Client: The target is the bacterial very short patch repair endonuclease: MKTDVHSPETRSYNMSQIKGKNTKPELMVRKFLFSQGFRYRLHVKYLPGRPDIVLPKYKTVIFVHGCFWHGHEGCKYFVVPKTRTEWWLNKITDTQRRDDETLFNIKSLGYKVITVWTCELRGKKNERFIALKETIINK

The starting minibinder is: SLLEEAERAFKKYKYYHKKYQKALKEYRSGGGNKEKVIYYYKKLAKARKRFRKKFRLFIKSKR

The two are predicted to dock like this:
Amino acid sequence: MKTDVHSPETRSYNMSQIKGKNTKPELMVRKFLFSQGFRYRLHVKYLPGRPDIVLPKYKTVIFVHGCFWHGHEGCKYFVVPKTRTEWWLNKITDTQRRDDETLFNIKSLGYKVITVWTCELRGKKNERFIALKETIINK
Amino acid sequence: SLLEEAERAFKKYKYYHKKYQKALKEYRSGGGNKEKVIYYYKKLAKARKRFRKKFRLFIKSKR
């Protein structure tokens, strides 16, 4: 039996993290960065798009994107539903437009932007993590 | 400049995004047609690709 020892506020906070922040792929990326000795900030509000992870020392931001919600073109996990197709395309294209605007604004501020797609963490995650570290450190 | 080219490409991308949304809204309300929605979706996709190419060139020039 699972006993709920958390306060209502703690439970509500946990649910909000499941829906939009602290996703499993996001935690995987953070765990890697911590293991490599990186210092980072999370969900920074003073930058466009509130990047998932910010590494100030390297002037770098990291977004961890779900392939469906962010419309990862060419990805087998990005399949637009056959029901309400126009509605889904509208949502996905709007998200892509906002992502592209965020990308433009953050890079115009001099930040490096790294996007980690969840599909990259399903199979060859070690190779992705090696590339991630190299991109952070280079430049 | 490459920044100005990227800025112009982004404005065009936003333009077609608005046109696509307008065409879709009209179609869903019964006042438009699906061909117009498809047309602007294709324009949007092309403009997005062009913006990302121009922006990548700008970023490379900063190295």
């Amino acid at each position: 039996m699972k006993t709920d020892v958390h306060s209502p506020e703690t439970r509500s906070y946990n649910m909000s993290q499941i829906k939009g922040k602290n996703t499993k792929p996001e935690l995987m990326v953070r765990k890697f960065l911590f293991s490599q000795g990186f210092r980072y900030r999370l969900h920074v509000k003073y930058l466009p798009g509130r990047p998932d992870i910010v590494l100030p020392k390297y002037k770098t931001v990291i977004f961890v994107h779900g392939c469906f919600w962010h419309g990862h073109e060419g990805c087998k996990y990005f399949v637009v539903p056959k029901t309400r197709t126009e509605w889904w395309l509208n949502k996905i294209t709007d998200t892509q437009r906002r992502d592209d605007e965020t990308l433009f604004n953050i890079k115009s501020l001099g930040y490096k932007v790294i996007t980690v797609w969840t599909c990259e963490l399903r199979g060859k995650k070690n190779e992705r993590f090696i590339a991630l570290k190299e991109t952070i450190i280079n430049k | 400049s490459l920044l100005e080219e990227a800025e112009r490409a982004f404005k065009k991308y936003k333009y077609y995004h608005k046109k696509y949304q307008k065409a879709l809204k009209e179609y869903r309300s019964g006042g438009g047609n699906k061909e117009k929605v498809i047309y602007y979706y294709k324009k949007l996709a092309k403009a997005r690709k062009r913006f990302r190419k121009k922006f990548r060139l700008f970023i490379k020039s900063k190295r």

Consultant: Every structure and every effect on binding discussed here is a computed prediction, not a measurement.

Client: What does Leu3→Val do in the binder's first helix?

Consultant: It is predicted to be advantageous. Leu3 rests against target Phe104, whereas the shorter valine only grazes that ring, so the contacts do not explain the gain. This mutant becomes the reference, the best design so far, on which new substitutions are made and judged.

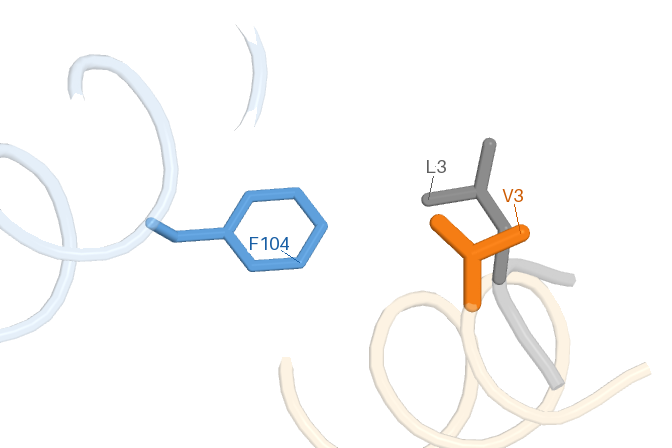
Leu3→Val beside target Phe104, with the old side chain gray, the new one orange and the target's residues blue. Each close-up shows one of several predicted models, with close polar atoms joined by dashes; the description keeps to bonds found in a majority of the models.

Client: What about His17→Thr with Tyr20→Leu, further along that helix?

Consultant: The pair is predicted to be severely damaging. In the reference, His17 lies against target Thr93, Asp94 and Arg97, while Tyr20 skims target Glu86, Leu89, Asn90 and Thr93. The mutant cannot be placed reliably on the target. Losing two rings may leave this stretch poorly covered, but neither substitution can be blamed individually.

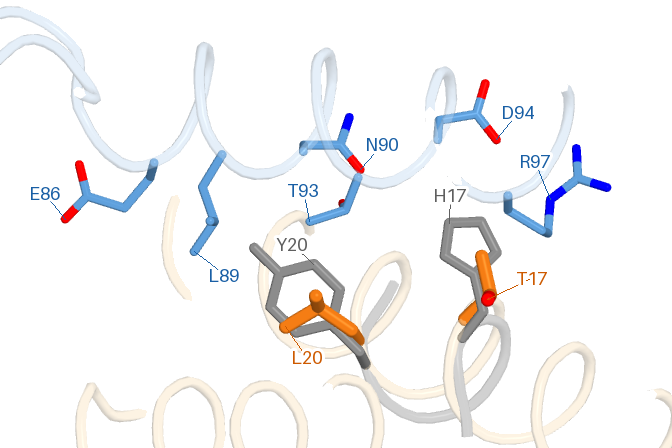
His17→Thr and Tyr20→Leu with target Glu86, Leu89, Asn90, Thr93, Asp94 and Arg97.

Client: And Arg28→Tyr, also in the first helix?

Consultant: That is far inferior by the score. Arg28 leans on target Trp87, and with tyrosine there is no dependable model of the complex. A rigid ring may not fit where a flexible chain does, though that is only an inference.

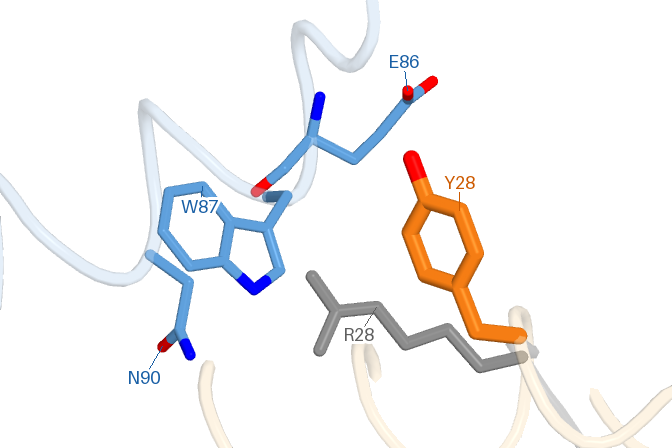
Arg28→Tyr laid onto the earlier design's pose, near target Glu86, Trp87 and Asn90.

Client: How does Phe10→Pro with Tyr13→Glu fare?

Consultant: It is predicted to be very damaging. Phe10 contacts target Asp100 and Glu101. Tyr13 lies across target Arg97 and Asp100, hydrogen bonding to Asp100 and the Arg97 backbone. The mutant's position is uncertain, but both substitutions are suspect: proline tends to break helices, and glutamate would bring negative charge toward an aspartate.

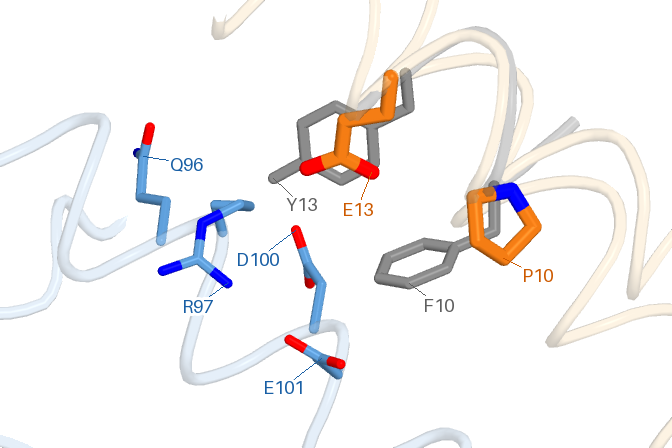
Phe10→Pro and Tyr13→Glu laid onto the earlier design's pose, near target Gln96, Arg97, Asp100 and Glu101.

Client: In the binder's second helix, what comes of Phe55→Tyr with Phe58→Trp?

Consultant: This mutant is superior by the score, and both substitutions enter the reference. Position 55 keeps target Leu103 and Lys107 but gives up Phe104. At 58, the larger ring retains target Phe104 and Lys107 and extends to Ser108. Binder Tyr13 also gains a hydrogen bond to the backbone of target Gln96. Broader aromatic coverage may help, although this pair alone cannot assign the credit.

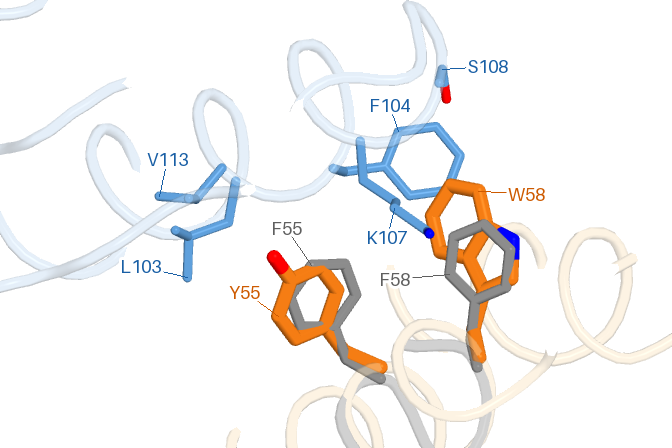
Phe55→Tyr and Phe58→Trp with target Leu103, Phe104, Lys107, Ser108 and Val113.

Client: What happens with Tyr20→Lys and Leu44→Val, one in each helix?

Consultant: Together they are predicted to be strongly damaging. Lys20 replaces tyrosine's light touches with hydrogen bonds to target Asn90 and Thr93, and binder Arg28 gains a salt bridge to target Glu86. However, Val44 loses leucine's packing against target Thr93, and binder Gln21 loses its hydrogen bond to target Asn90. The new polar contacts apparently cannot make up for what is removed.

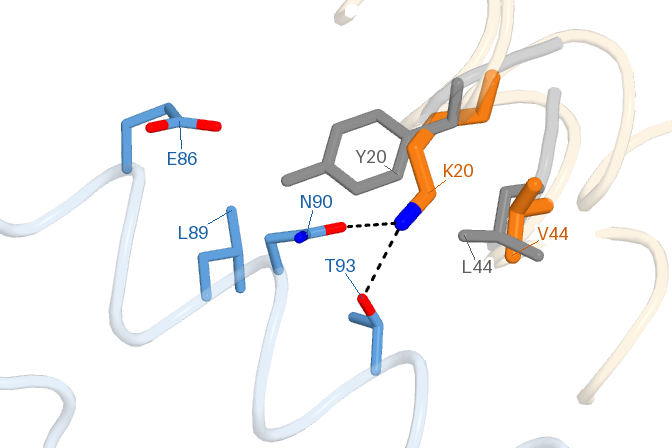
Tyr20→Lys and Leu44→Val facing target Glu86, Leu89, Asn90 and Thr93.

Client: What if Trp58→Phe is made while binder Tyr55 stays?

Consultant: The result is far inferior by the score. Tryptophan spans target Phe104, Lys107 and Ser108, whereas phenylalanine here reaches only Lys107. This isolates position 58 and suggests that the broad indole ring drives the earlier pair's gain. Trp58 stays.

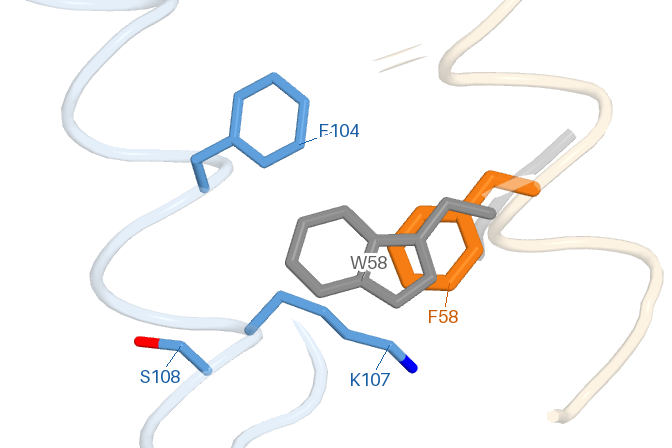
Trp58→Phe beside target Phe104, Lys107 and Ser108.

Client: And Tyr20→Pro with Leu44→Ala?

Consultant: That combination is predicted to be severely damaging. Both original residues meet the target around Thr93, Leu44 closely and Tyr20 loosely, and the mutant yields no trustworthy arrangement to compare. Proline probably distorts the first helix, while alanine is likely too short to replace leucine.

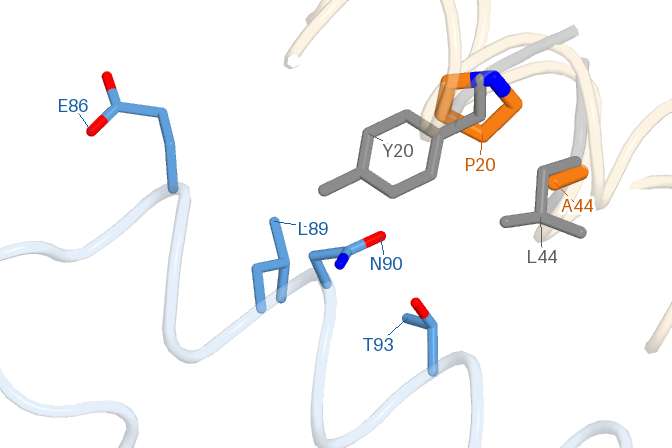
Tyr20→Pro and Leu44→Ala with target Glu86, Leu89, Asn90 and Thr93.

Client: How about Phe10→Leu with Leu24→Val, both in the first helix?

Consultant: They are predicted to be advantageous as a pair, and both are carried forward. Position 10 shifts from target Asp100 and Glu101 to Glu101 and Phe104. Position 24 keeps target Asn90 and releases Glu86. Binder Val3 now settles against target Phe104, and binder Lys14 gains packing and a salt bridge with target Glu101. Better enclosure of the target's hydrophobic ring is a plausible reason, but the two substitutions are not separated.

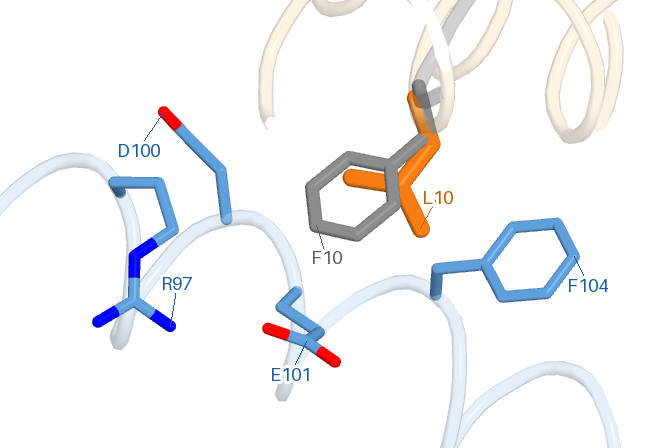
Phe10→Leu among target Arg97, Asp100, Glu101 and Phe104.

Client: What do Tyr13→Asp and Arg28→Leu do to that reference?

Consultant: By the score, the mutant is far inferior. Asp13 gives up tyrosine's packing and hydrogen bonds and puts a negative charge near target Asp100. Binder His17 also loses a hydrogen bond to target Asp94. Leu28 still contacts target Trp87 as arginine does, so suspicion falls mainly on position 13, without proof.

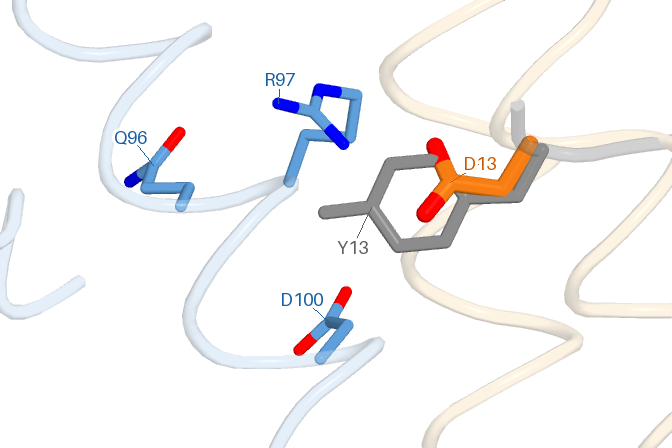
Tyr13→Asp beside target Gln96, Arg97 and Asp100.

Client: And Arg52→Ile with Ile59→Leu, in the second helix?

Consultant: This pair is predicted to be damaging. Arg52 forms salt bridges with target Glu73 and Asp100, while isoleucine finds no lasting partner. The bond from binder His17 to target Asp94 goes too. Either side chain at 59 rests on target Lys107, so the lost charge pairing is the likelier cause.

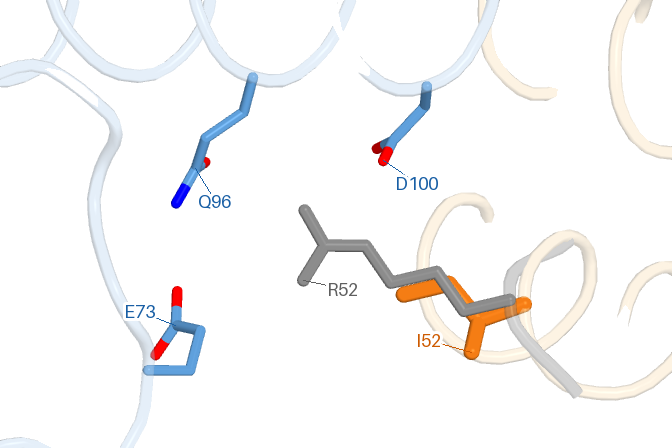
Arg52→Ile with target Glu73, Gln96 and Asp100.

Client: What is the effect of Tyr41→Leu in the same helix?

Consultant: It is predicted to be tolerated, scoring about level with the reference, which keeps Tyr41. Tyrosine sits against target Leu89 and Thr93, and leucine merely brushes them. Binder Tyr20 picks up contact with target Asn90, which may compensate, or the ring at 41 may simply contribute little.

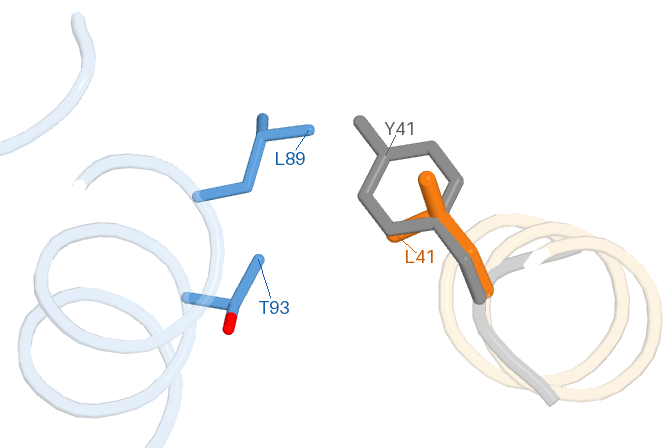
Tyr41→Leu opposite target Leu89 and Thr93.

Client: How does Tyr13→Asn compare?

Consultant: It is inferior by the score. Asparagine preserves the hydrogen bond to target Asp100, but loses the ring's packing and its bonds to the backbone of target Gln96 and Arg97. Binder His17 again loses its bond to target Asp94. Although neighbors add some packing, a small polar group seems to do only part of tyrosine's job.

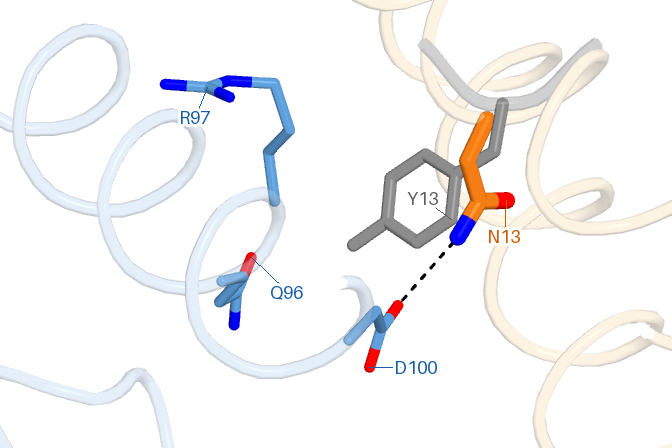
Tyr13→Asn near target Gln96, Arg97 and Asp100.

Client: And Tyr13→Arg?

Consultant: It is predicted to be damaging. Arginine keeps the packing on target Arg97 and Asp100 and the Gln96 backbone bond, and forms a salt bridge with Asp100. Yet the Arg97 backbone bond disappears, along with binder Lys14's salt bridge to target Glu101 and binder His17's bond to target Asp94. An attractive new charge pair may cost more nearby than it brings.

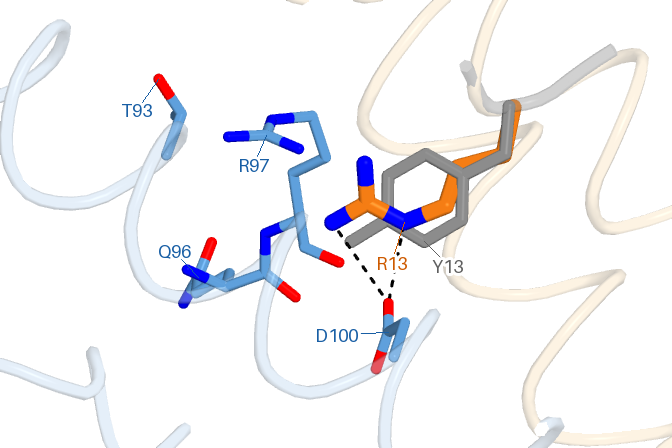
Tyr13→Arg with target Thr93, Gln96, Arg97 and Asp100.

Client: What does Tyr20→Glu do on its own?

Consultant: That mutant is far inferior by the score. Glutamate trades tyrosine's glancing contacts for a hydrogen bond to target Thr93, and binder Gln21 gains one to the backbone of target Asn90. These contacts do not explain so large a drop. Perhaps the ring's loose coverage matters, or an acid is unwelcome near target Glu86.

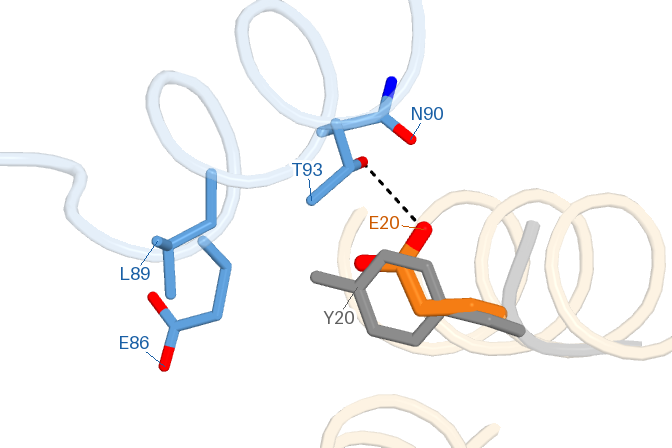
Tyr20→Glu facing target Glu86, Leu89, Asn90 and Thr93.

Client: What about Leu10→Tyr with Tyr41→Trp?

Consultant: They are predicted to be highly damaging together. Tyr10 keeps target Glu101 and hydrogen bonds to Arg97, but leaves Phe104. Trp41, despite its size, touches target Leu89 and Thr93 less than tyrosine does. Binder Lys14 loses hold of target Glu101, and binder His17 its bond to target Asp94. Extra bulk at either site may disturb the fit.

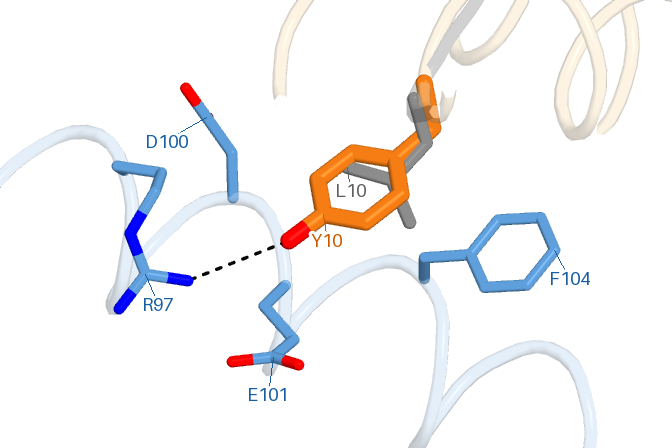
Leu10→Tyr among target Arg97, Asp100, Glu101 and Phe104.

Client: How does His17→Met turn out?

Consultant: It is far inferior by the score. Methionine keeps histidine's packing against target Asp94 and Arg97 and adds Thr93, but cannot donate the hydrogen bond to Asp94. Binder Gln21 bonds to that aspartate instead, without rescuing the score. A compact polar ring appears to suit this charged patch better than a greasy chain.

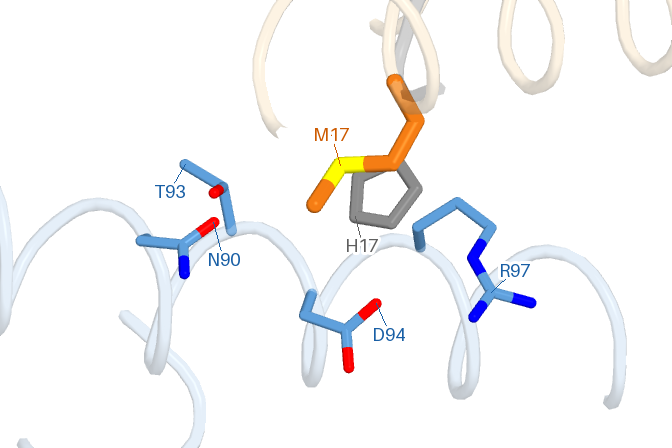
His17→Met with target Asn90, Thr93, Asp94 and Arg97.

Client: And Gln21→Glu, one helical turn further along?

Consultant: It is predicted to be damaging. Glutamine makes only faint contact with target Asn90 and Asp94. Glutamate brings a like charge close to Asp94, and binder His17 loses its hydrogen bond there. Since the shape hardly changes, repulsion is the likely explanation.

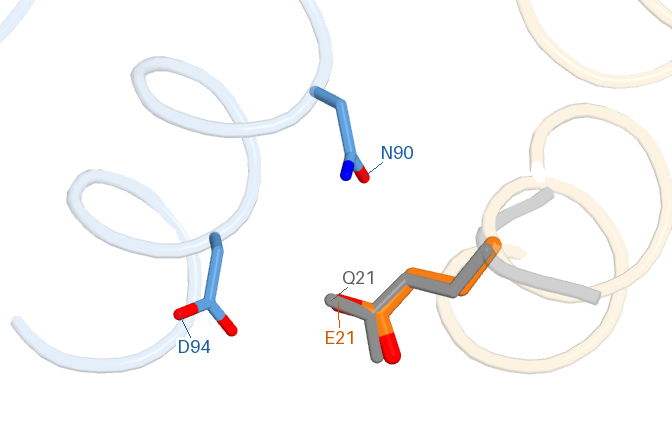
Gln21→Glu beside target Asn90 and Asp94.

Client: Which design is best overall?

Consultant: The one carrying Leu3→Val, Phe10→Leu, Leu24→Val, Phe55→Tyr and Phe58→Trp. It is far superior to the start by the score, and its interface is predicted with confidence.

Its sequence is: SLVEEAERALKKYKYYHKKYQKAVKEYRSGGGNKEKVIYYYKKLAKARKRFRKKYRLWIKSKR

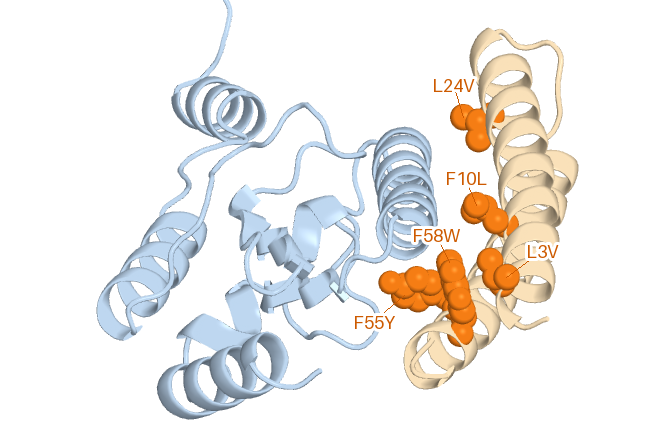
The whole final complex, with the target pale blue, the binder pale orange and the side chains that differ from the start as orange spheres.

Client: What does this target want from a binder?

Consultant: The predictions favor hydrophobic cover around target Leu103, Phe104 and Lys107. In the binder, that means modest aliphatic side chains at 3 and 10, aromatic rings at 51 and 55, and especially tryptophan at 58. Of these, only Val3 and Trp58 are supported by single substitutions.

Along the target's charged middle, they favor binder Tyr13, which combines packing with hydrogen bonds, and binder His17, which bonds to target Asp94. Positive binder residues complement the target's acids: Lys14 meets Glu101, Lys34 meets Glu86, Arg48 meets Glu73, and Arg52 meets Glu73 and Asp100. Toward target Trp87 and Thr93, they favor keeping binder Arg28, Tyr20 despite its light contacts, and probably Leu44. Position 41 accepts tyrosine or leucine.

They disfavor acids at binder positions 13, 20 and 21, tyrosine at 28, and probably proline within the first helix. They also warn against giving up a well-placed ring for a new hydrogen bond or salt bridge, since the whole interface can score worse despite the added bond.